Engineer: The target is Peptidase M37 from Enterobacterales: MRDRQQEASRKGTTYKPTESERSLMSRTGGLGSPRGQAFWPVRGPLLHRYGEQLQGELRWKGMVIAASEGTEVRAIADGRVILADWLQGYGLVVVVEHGKGDMSLYGYNQSALVSVGTQVRAGQPIALVGSSGGQGRPSLYFEIRRQGQAVNPQPWLGR

The starting design is a 65-residue minibinder: MSLFEQFLSRFEKFKASPDDKGLRKRFRLLLQILENDYEGELSPEEKEELERVRKEFFEIVARRQ

In silico complex, binder last:
């Protein structure tokens, strides 16, 4: 394994990061480009899609997935929990940061299974489906945000 | 309590512990949600208060860098 970059620099070749530097850089890479690589947070019929009309000029900023109350909600990718609390309009919400300003938000839950500061792995259960958002039926509200902006999450979730 | 009222309450919690990186991130998330998704829902008075709070937040953060 190459542990040093100095040999390449002395020969006038392009600097290459060490194995450790490359590993660190990849761990801070966020969610990456959407290629279907993320876990579905829950499987079920889509009740609403990102961009669908909600009311008047308001549009859905995420997606709503029907599932039985108590169904496990899973983190879509590795990350760290930054919020596990109640927010008006979102119900009981868990938010996971993934680096580079990428976040995933999981709302309408009946309970959180993790606390703020917990590191989570892709596929790990983090909450249980509920109806805490006032939708009147069991479902998950799900968003992806990049640099604070909600984006269509479905391209990350694959098939 | 409205989302804007929760925003103001969370700002007071942040101000009480401004070195808590977790509170900072949580408040910034709520600030981003209000600015990006709810701006048209806020009254003129709420928009002015949002701007005052945003300015104060970033001033506090800057002093702690």
């Amino acid at each position: 394994m190459r542990d040093r970059q100095q040999e390449a620099s002395r020969k006038g070749t392009t600097y290459k990061p060490t194995e450790s530097e490359r590993s660190l850089m990849s761990r801070t890479g966020g969610l990456g480009s959407p290629r279907g690589q993320a876990f579905w947070p829950v499987r079920g019929p889509l009740l609403h899609r990102y961009g669908e009309q909600l009311q008047g000029e308001l549009r859905w900023k995420g997606m709503v997935i029907a599932a039985s109350e108590g169904t496990e909600v899973r983190a879509i990718a590795d990350g760290r929990v930054i919020l596990a609390d109640w927010l008006q309009g979102y119900g009981l919400v868990v938010v996971v940061e993934h680096g580079k300003g990428d976040m995933s938000l999981y709302g309408y839950n009946q309970s959180a299974l993790v606390s703020v500061g917990t590191q989570v792995r892709a596929g790990q259960p983090i909450a249980l489906v509920g109806s805490s958002g006032g939708q009147g039926r069991p479902s998950l509200y799900f968003e992806i945000r990049r640099q604070g902006q909600a984006v269509n999450p479905q391209p990350w979730l694959g098939r | 309590m409205s989302l804007f009222e929760q925003f103001l309450s969370r700002f007071e919690k942040f101000k009480a512990s401004p070195d808590d990186k977790g509170l900072r991130k949580r408040f910034r998330l709520l600030l981003q949600i209000l600015e990006n998704d709810y701006e048209g829902e806020l009254s003129p008075e709420e928009k002015e208060e949002l701007e005052r709070v945003r300015k104060e937040f970033f001033e506090i953060v800057a002093r702690r860098q």

Analyst: All structures and binding effects here are computed predictions, not experimental measurements.

Engineer: Characterise the binding outcome of L3D in the binder.

Analyst: Predicted binding is severely impaired. Leu3, in helix 1, only grazes the target's Gln88, yet with aspartate the binder cannot be placed reliably. That light contact doesn't explain so large a loss. The starting design remains the baseline.

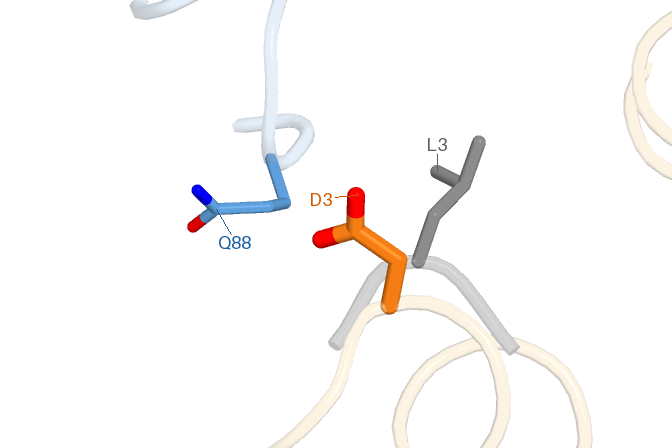
L3D beside target Gln88, overlaid on the earlier pose, with the old side chain gray, the new one orange and the target's residues blue. Throughout, dashed lines are the polar contacts of just the one model drawn; the discussion ignores those that don't recur across predictions.

Engineer: Would Q6N strengthen how the binder grips the target?

Analyst: No, the modelled grip weakens greatly, so Gln6 stays. From helix 1, it hydrogen-bonds to the backbone of target Trp86 and Gln88 and rests against Leu87. The variant has no dependable bound position. Asparagine keeps the amide but is one carbon shorter, so it may not reach that backbone.

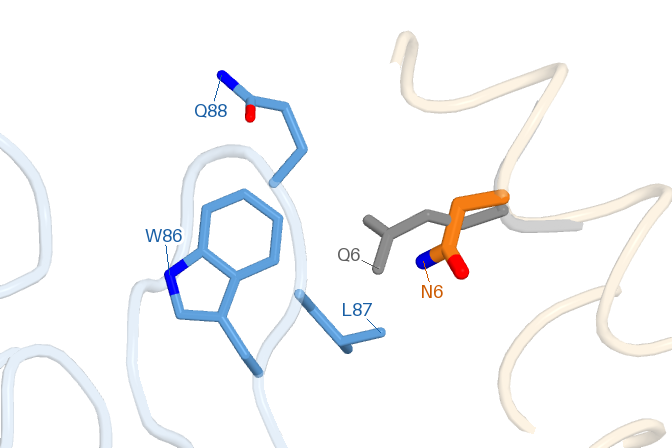
Q6N overlaid on the earlier pose, with target Trp86, Leu87 and Gln88.

Engineer: Tag the L29F variant as better, worse or a tie.

Analyst: Better, by a wide predicted margin. Leu29, in helix 2, contacts the target's Val95. Phenylalanine keeps that contact and adds Ile82, Leu83, Met103 and Leu105, so its broad ring probably covers this hydrophobic patch of strands more fully. The gain comes even though binder Lys25 now sits near the target's similarly charged Arg80. L29F joins the baseline.

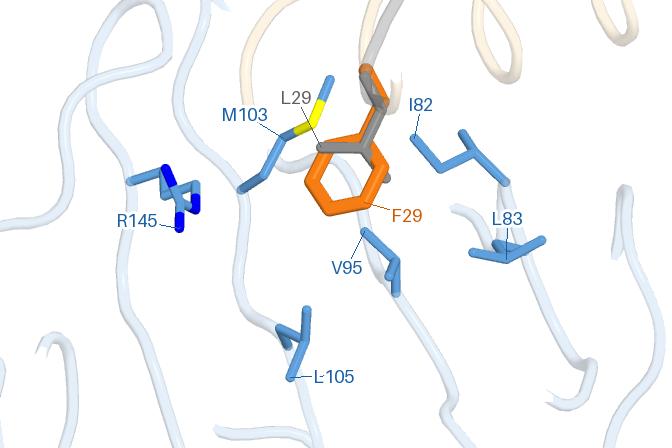
L29F among target Ile82, Leu83, Val95, Met103 and Leu105.

Engineer: If the binder carried F29I, would its binding get stronger?

Analyst: No, it is expected to weaken sharply. Isoleucine still meets target Ile82, Leu83 and Met103 but loses Val95 and Leu105, and binder Lys25 stops leaning on target Glu97. Hydrophobicity alone seems insufficient without the ring's size and shape. Phe29 stays.

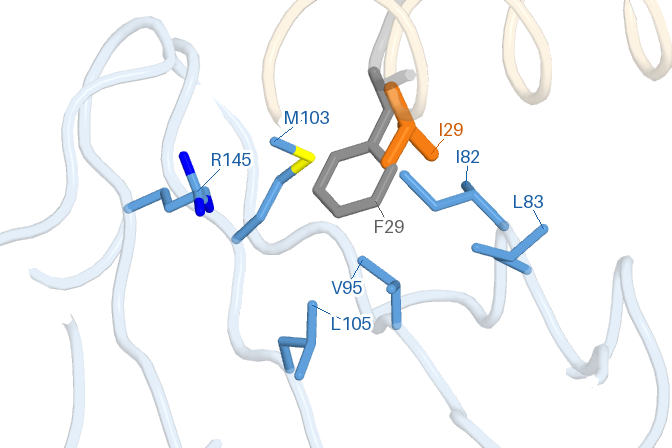
F29I with target Ile82, Leu83, Val95, Met103 and Leu105.

Engineer: Would I33M together with D37Q help or hurt the interaction?

Analyst: Hurt, and badly, in the prediction. Both sit in helix 2. Ile33 only brushes target Tyr90, Leu105 and Arg145, whereas methionine settles against Tyr90 and Arg145. Asp37 contacts target Lys61 and forms a salt bridge with Arg145, though it lies near the negative Glu143. Glutamine keeps Lys61 and trades the bridge for hydrogen bonds to Tyr90 and Arg145, while binder Glu41 gains contact with target Leu58. Losing the charge pair may outweigh these additions, but the substitutions can't be judged separately. Neither is kept.

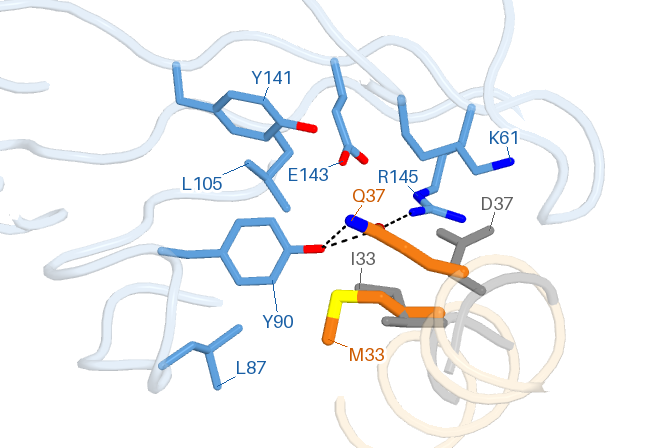
I33M and D37Q with target Lys61, Tyr90, Leu105, Glu143 and Arg145.

Engineer: Would F29K strengthen the binder's grip?

Analyst: No, the predicted grip is far weaker, and Phe29 remains. Where the ring spans the target's patch around Val95 and Met103, lysine yields no trustworthy arrangement of the complex. Burying a charge among nonpolar side chains is probably costly, on top of losing the ring.

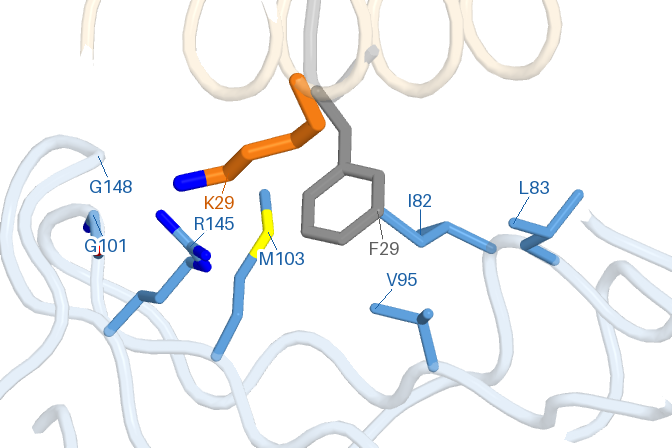
F29K overlaid on the earlier pose, with target Ile82, Leu83, Val95 and Met103.

Engineer: How would you tag Q6I: better, worse or tie?

Analyst: Worse, with a large computed loss, so it is dropped. The binder's placement becomes uncertain, and isoleucine's side chain cannot make glutamine's hydrogen bonds to the target backbone at Trp86 and Gln88. Together with Q6N, this suggests that the position needs both reach and a polar tip.

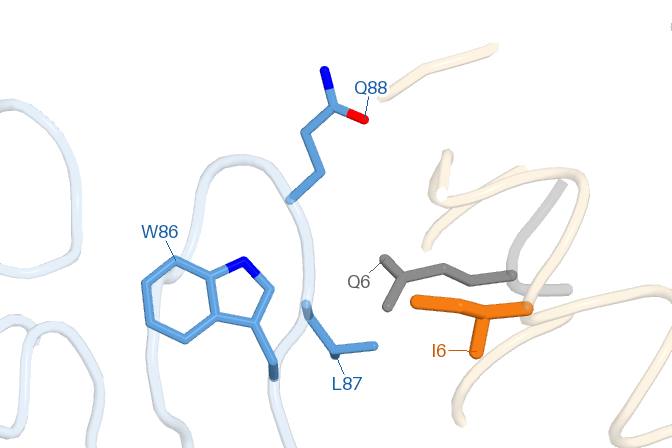
Q6I beside target Trp86, Leu87 and Gln88.

Engineer: If the binder carried D37N and Y38I, would it bind more strongly?

Analyst: No, modelled binding falls steeply. Asp37 pairs with target Arg145, and its helix 2 neighbour Tyr38 lies against target Tyr90 and hydrogen-bonds to it. Neither replacement holds a lasting contact. Elsewhere, binder Asn36 loses target Gln149, Phe29 exchanges target Ile82 for Arg145, and Ile33 gains Tyr90. The missing polar links are a plausible cause, though either substitution could be responsible. The baseline is unchanged.

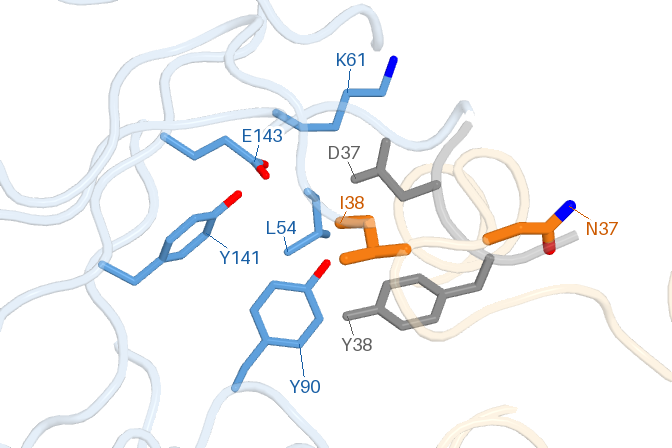
D37N and Y38I near target Lys61, Tyr90 and Glu143, with the old binder overlaid on the new pose.

Engineer: Would E48A help or hurt?

Analyst: Neither, really: predicted binding is about the same. Position 48 is in the binder's helix 3, where neither glutamate nor alanine consistently meets the target, which probably explains the indifference. The baseline keeps Glu48.

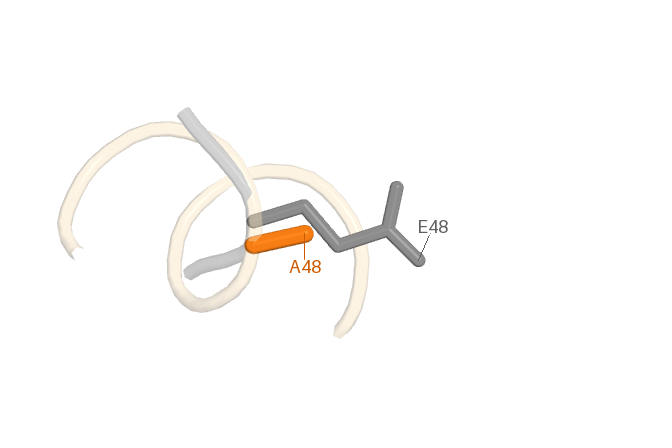
E48A, with no target residue near enough to be drawn.

Engineer: Characterise the binding outcome of M1H with L30A.

Analyst: Computed binding is heavily impaired, and neither is adopted. Met1, in the binder's opening loop, just skims target Gln88, while Leu30 in helix 2 rests on target Leu87. The variant has no reliable docked position. Shrinking leucine to alanine plausibly removes useful hydrophobic contact, but a cost from histidine can't be excluded.

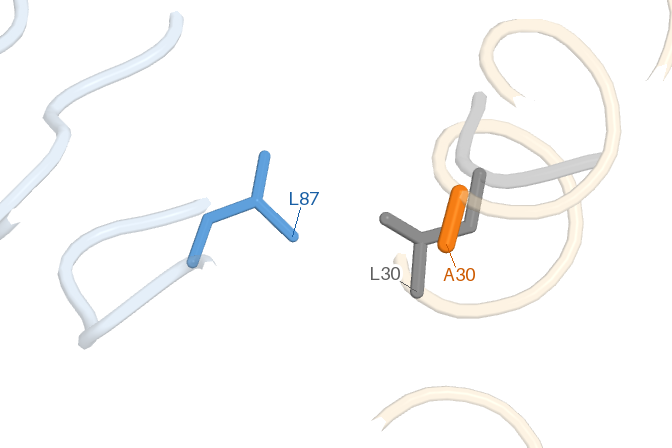
L30A beside target Leu87.

Engineer: Would G22Y strengthen the hold on the target?

Analyst: Yes, it strengthens predicted binding. Gly22, in helix 2, has no side chain and no persistent contact. Tyrosine reaches target Arg80, Val116 and Gly117, apparently extending the interface onto unused surface. Binder Lys25 also gains contact with target Ile82 and is no longer close to Arg80's positive charge, and binder Arg26 forms a salt bridge with target Asp85. G22Y joins L29F in the baseline.

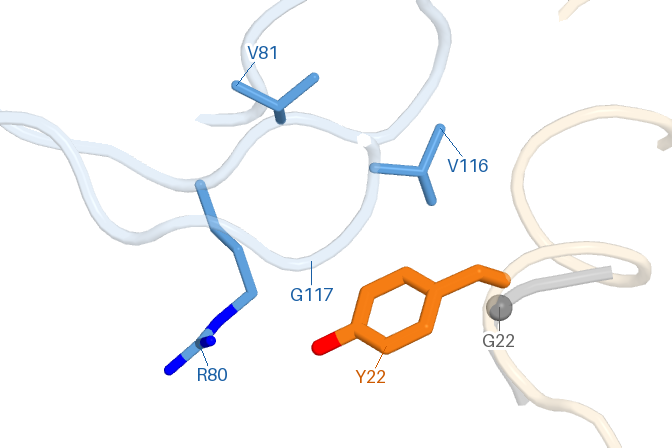
G22Y with target Arg80, Val81, Val116 and Gly117.

Engineer: Tag the Q32R variant: better, worse or tie?

Analyst: A predicted tie. Glutamine and arginine both lie against target Gly148 from helix 2, and the new charge finds no partner. Binder Phe29 picks up contact with target Leu83, Arg26 loses its bridge to target Asp85, and Asp37 is no longer close to target Glu143. These shifts may cancel or simply matter little. Gln32 stays.

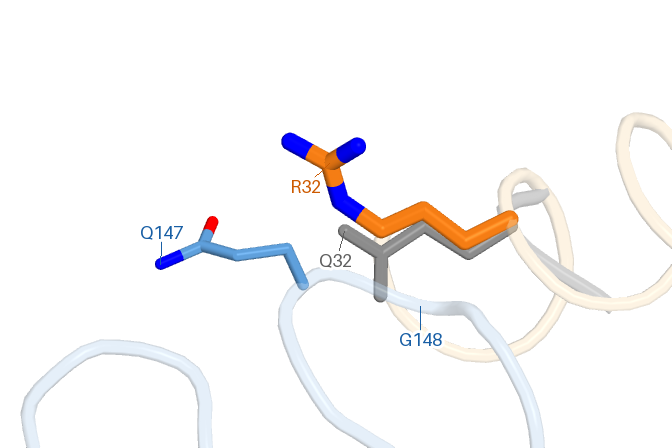
Q32R beside target Gln147 and Gly148.

Engineer: If the binder carried Y22D and I33L, would binding get stronger?

Analyst: No, it is expected to stay about the same. Asp22 replaces the ring's broad contact with a salt bridge to target Arg80, keeping Val116 but losing Gly117. Leu33 sits against target Tyr90, which Ile33 only brushes. Binder Tyr38 also rests on Tyr90 and Phe29 on target Leu83, while the bridge from Arg26 to target Asp85 disappears. One substitution could be masking the other's effect. Neither is carried forward.

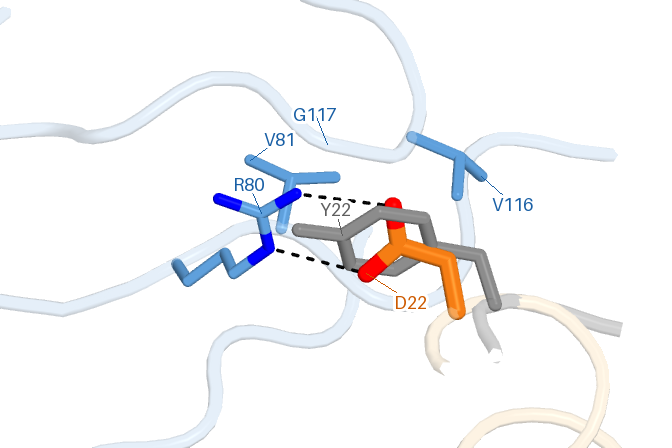
Y22D with target Arg80, Val81, Val116 and Gly117.

Engineer: Would N36T plus D37I help or hurt the interaction?

Analyst: Hurt, with a large predicted loss. Asn36, in helix 2, hydrogen-bonds to the target's Gly148 backbone and to Gln149, while Asp37 bridges to target Arg145. With both replaced, no credible binding position emerges. Threonine may be too short for that target loop, and isoleucine cannot pair with a charge, but their shares of the loss are unknown. The baseline stands.

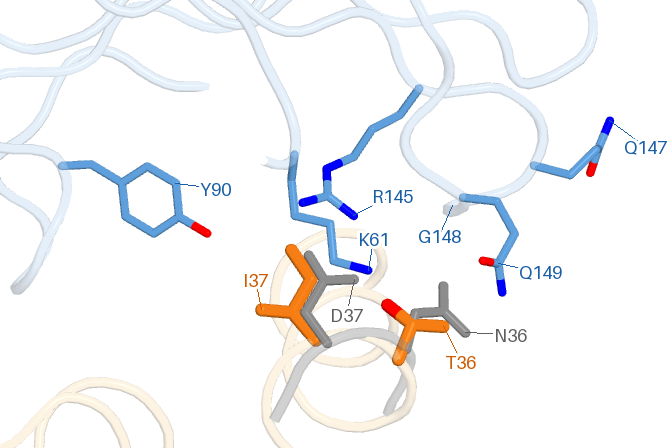
N36T and D37I overlaid on the earlier pose, with target Lys61, Arg145, Gly148 and Gln149.

Engineer: Characterise the binding outcome of I33L with Y38H.

Analyst: Modelled binding improves, and both enter the baseline. Leu33 turns isoleucine's glancing touch on target Tyr90 into firmer contact. His38 keeps tyrosine's hydrogen bond to Tyr90 and also nestles against it, while binder Phe29 gains target Leu83. A closer fit around Tyr90 is a likely reason. I33L also appears in the tie with Y22D, but never alone, so neither substitution can take sole credit.

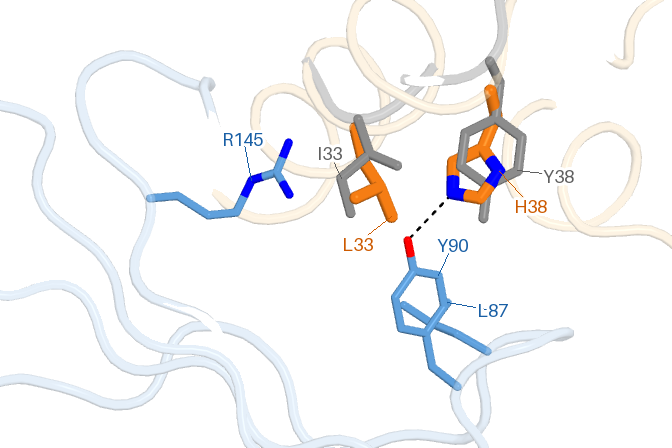
I33L and Y38H with target Leu87, Tyr90 and Arg145.

Engineer: On this baseline, would Q32R strengthen the grip?

Analyst: No, predicted binding stays roughly where it is. Arginine again contacts target Gly148 just as glutamine does, so the extra length and charge seem to add nothing. Gln32 is retained.

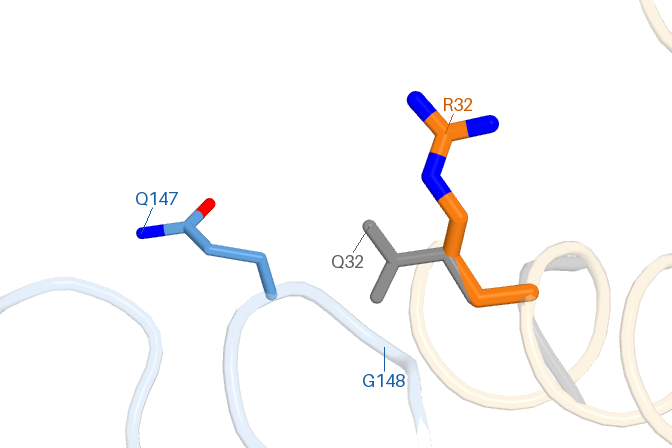
Q32R with target Gln147 and Gly148.

Engineer: Which design comes out best overall?

Analyst: The one carrying G22Y, L29F, I33L and Y38H, which has a confidently modelled interface and is predicted to bind far better than the start: MSLFEQFLSRFEKFKASPDDKYLRKRFRFLLQLLENDHEGELSPEEKEELERVRKEFFEIVARRQ

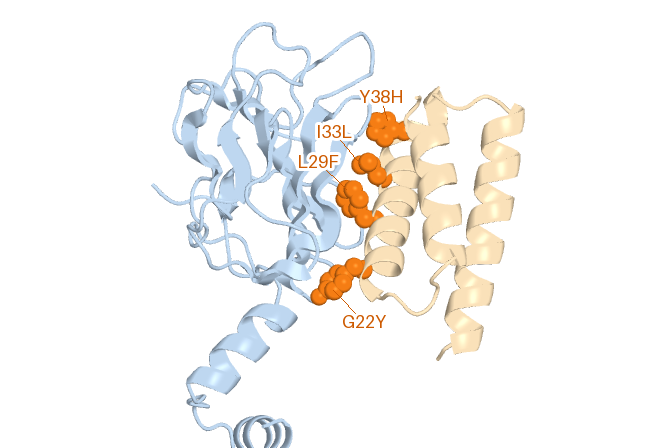
The whole final complex, with the target pale blue, the binder pale orange and the side chains that differ from the start as orange spheres.

Engineer: What does this target want from a binder?

Analyst: The predictions favor a hydrophobic centre surrounded by well-placed polar groups. On helix 2, they favor an aromatic ring at position 29 over the target's Leu83, Val95, Met103 and Leu105. Tyrosine at 22 extends the interface to target Arg80 and Val116, and Leu33 with His38 fits around target Tyr90.

On helix 1, they favor glutamine at 6, whose amide reaches the target backbone, and leucine over aspartate at 3. Binder Arg10 and Lys25 form salt bridges with target Asp85 and Glu97, though no variant tests them. Keeping Leu30 against target Leu87, Asn36 by target Gly148 and Gln149, and Asp37 opposite target Arg145 also looks preferable, on the evidence of paired substitutions only.

The predictions argue against a smaller or charged side chain at 29, a shorter or nonpolar one at 6, and probably any loss of the negative charge at 37. Arginine at 32 and alanine at 48 bring no expected gain.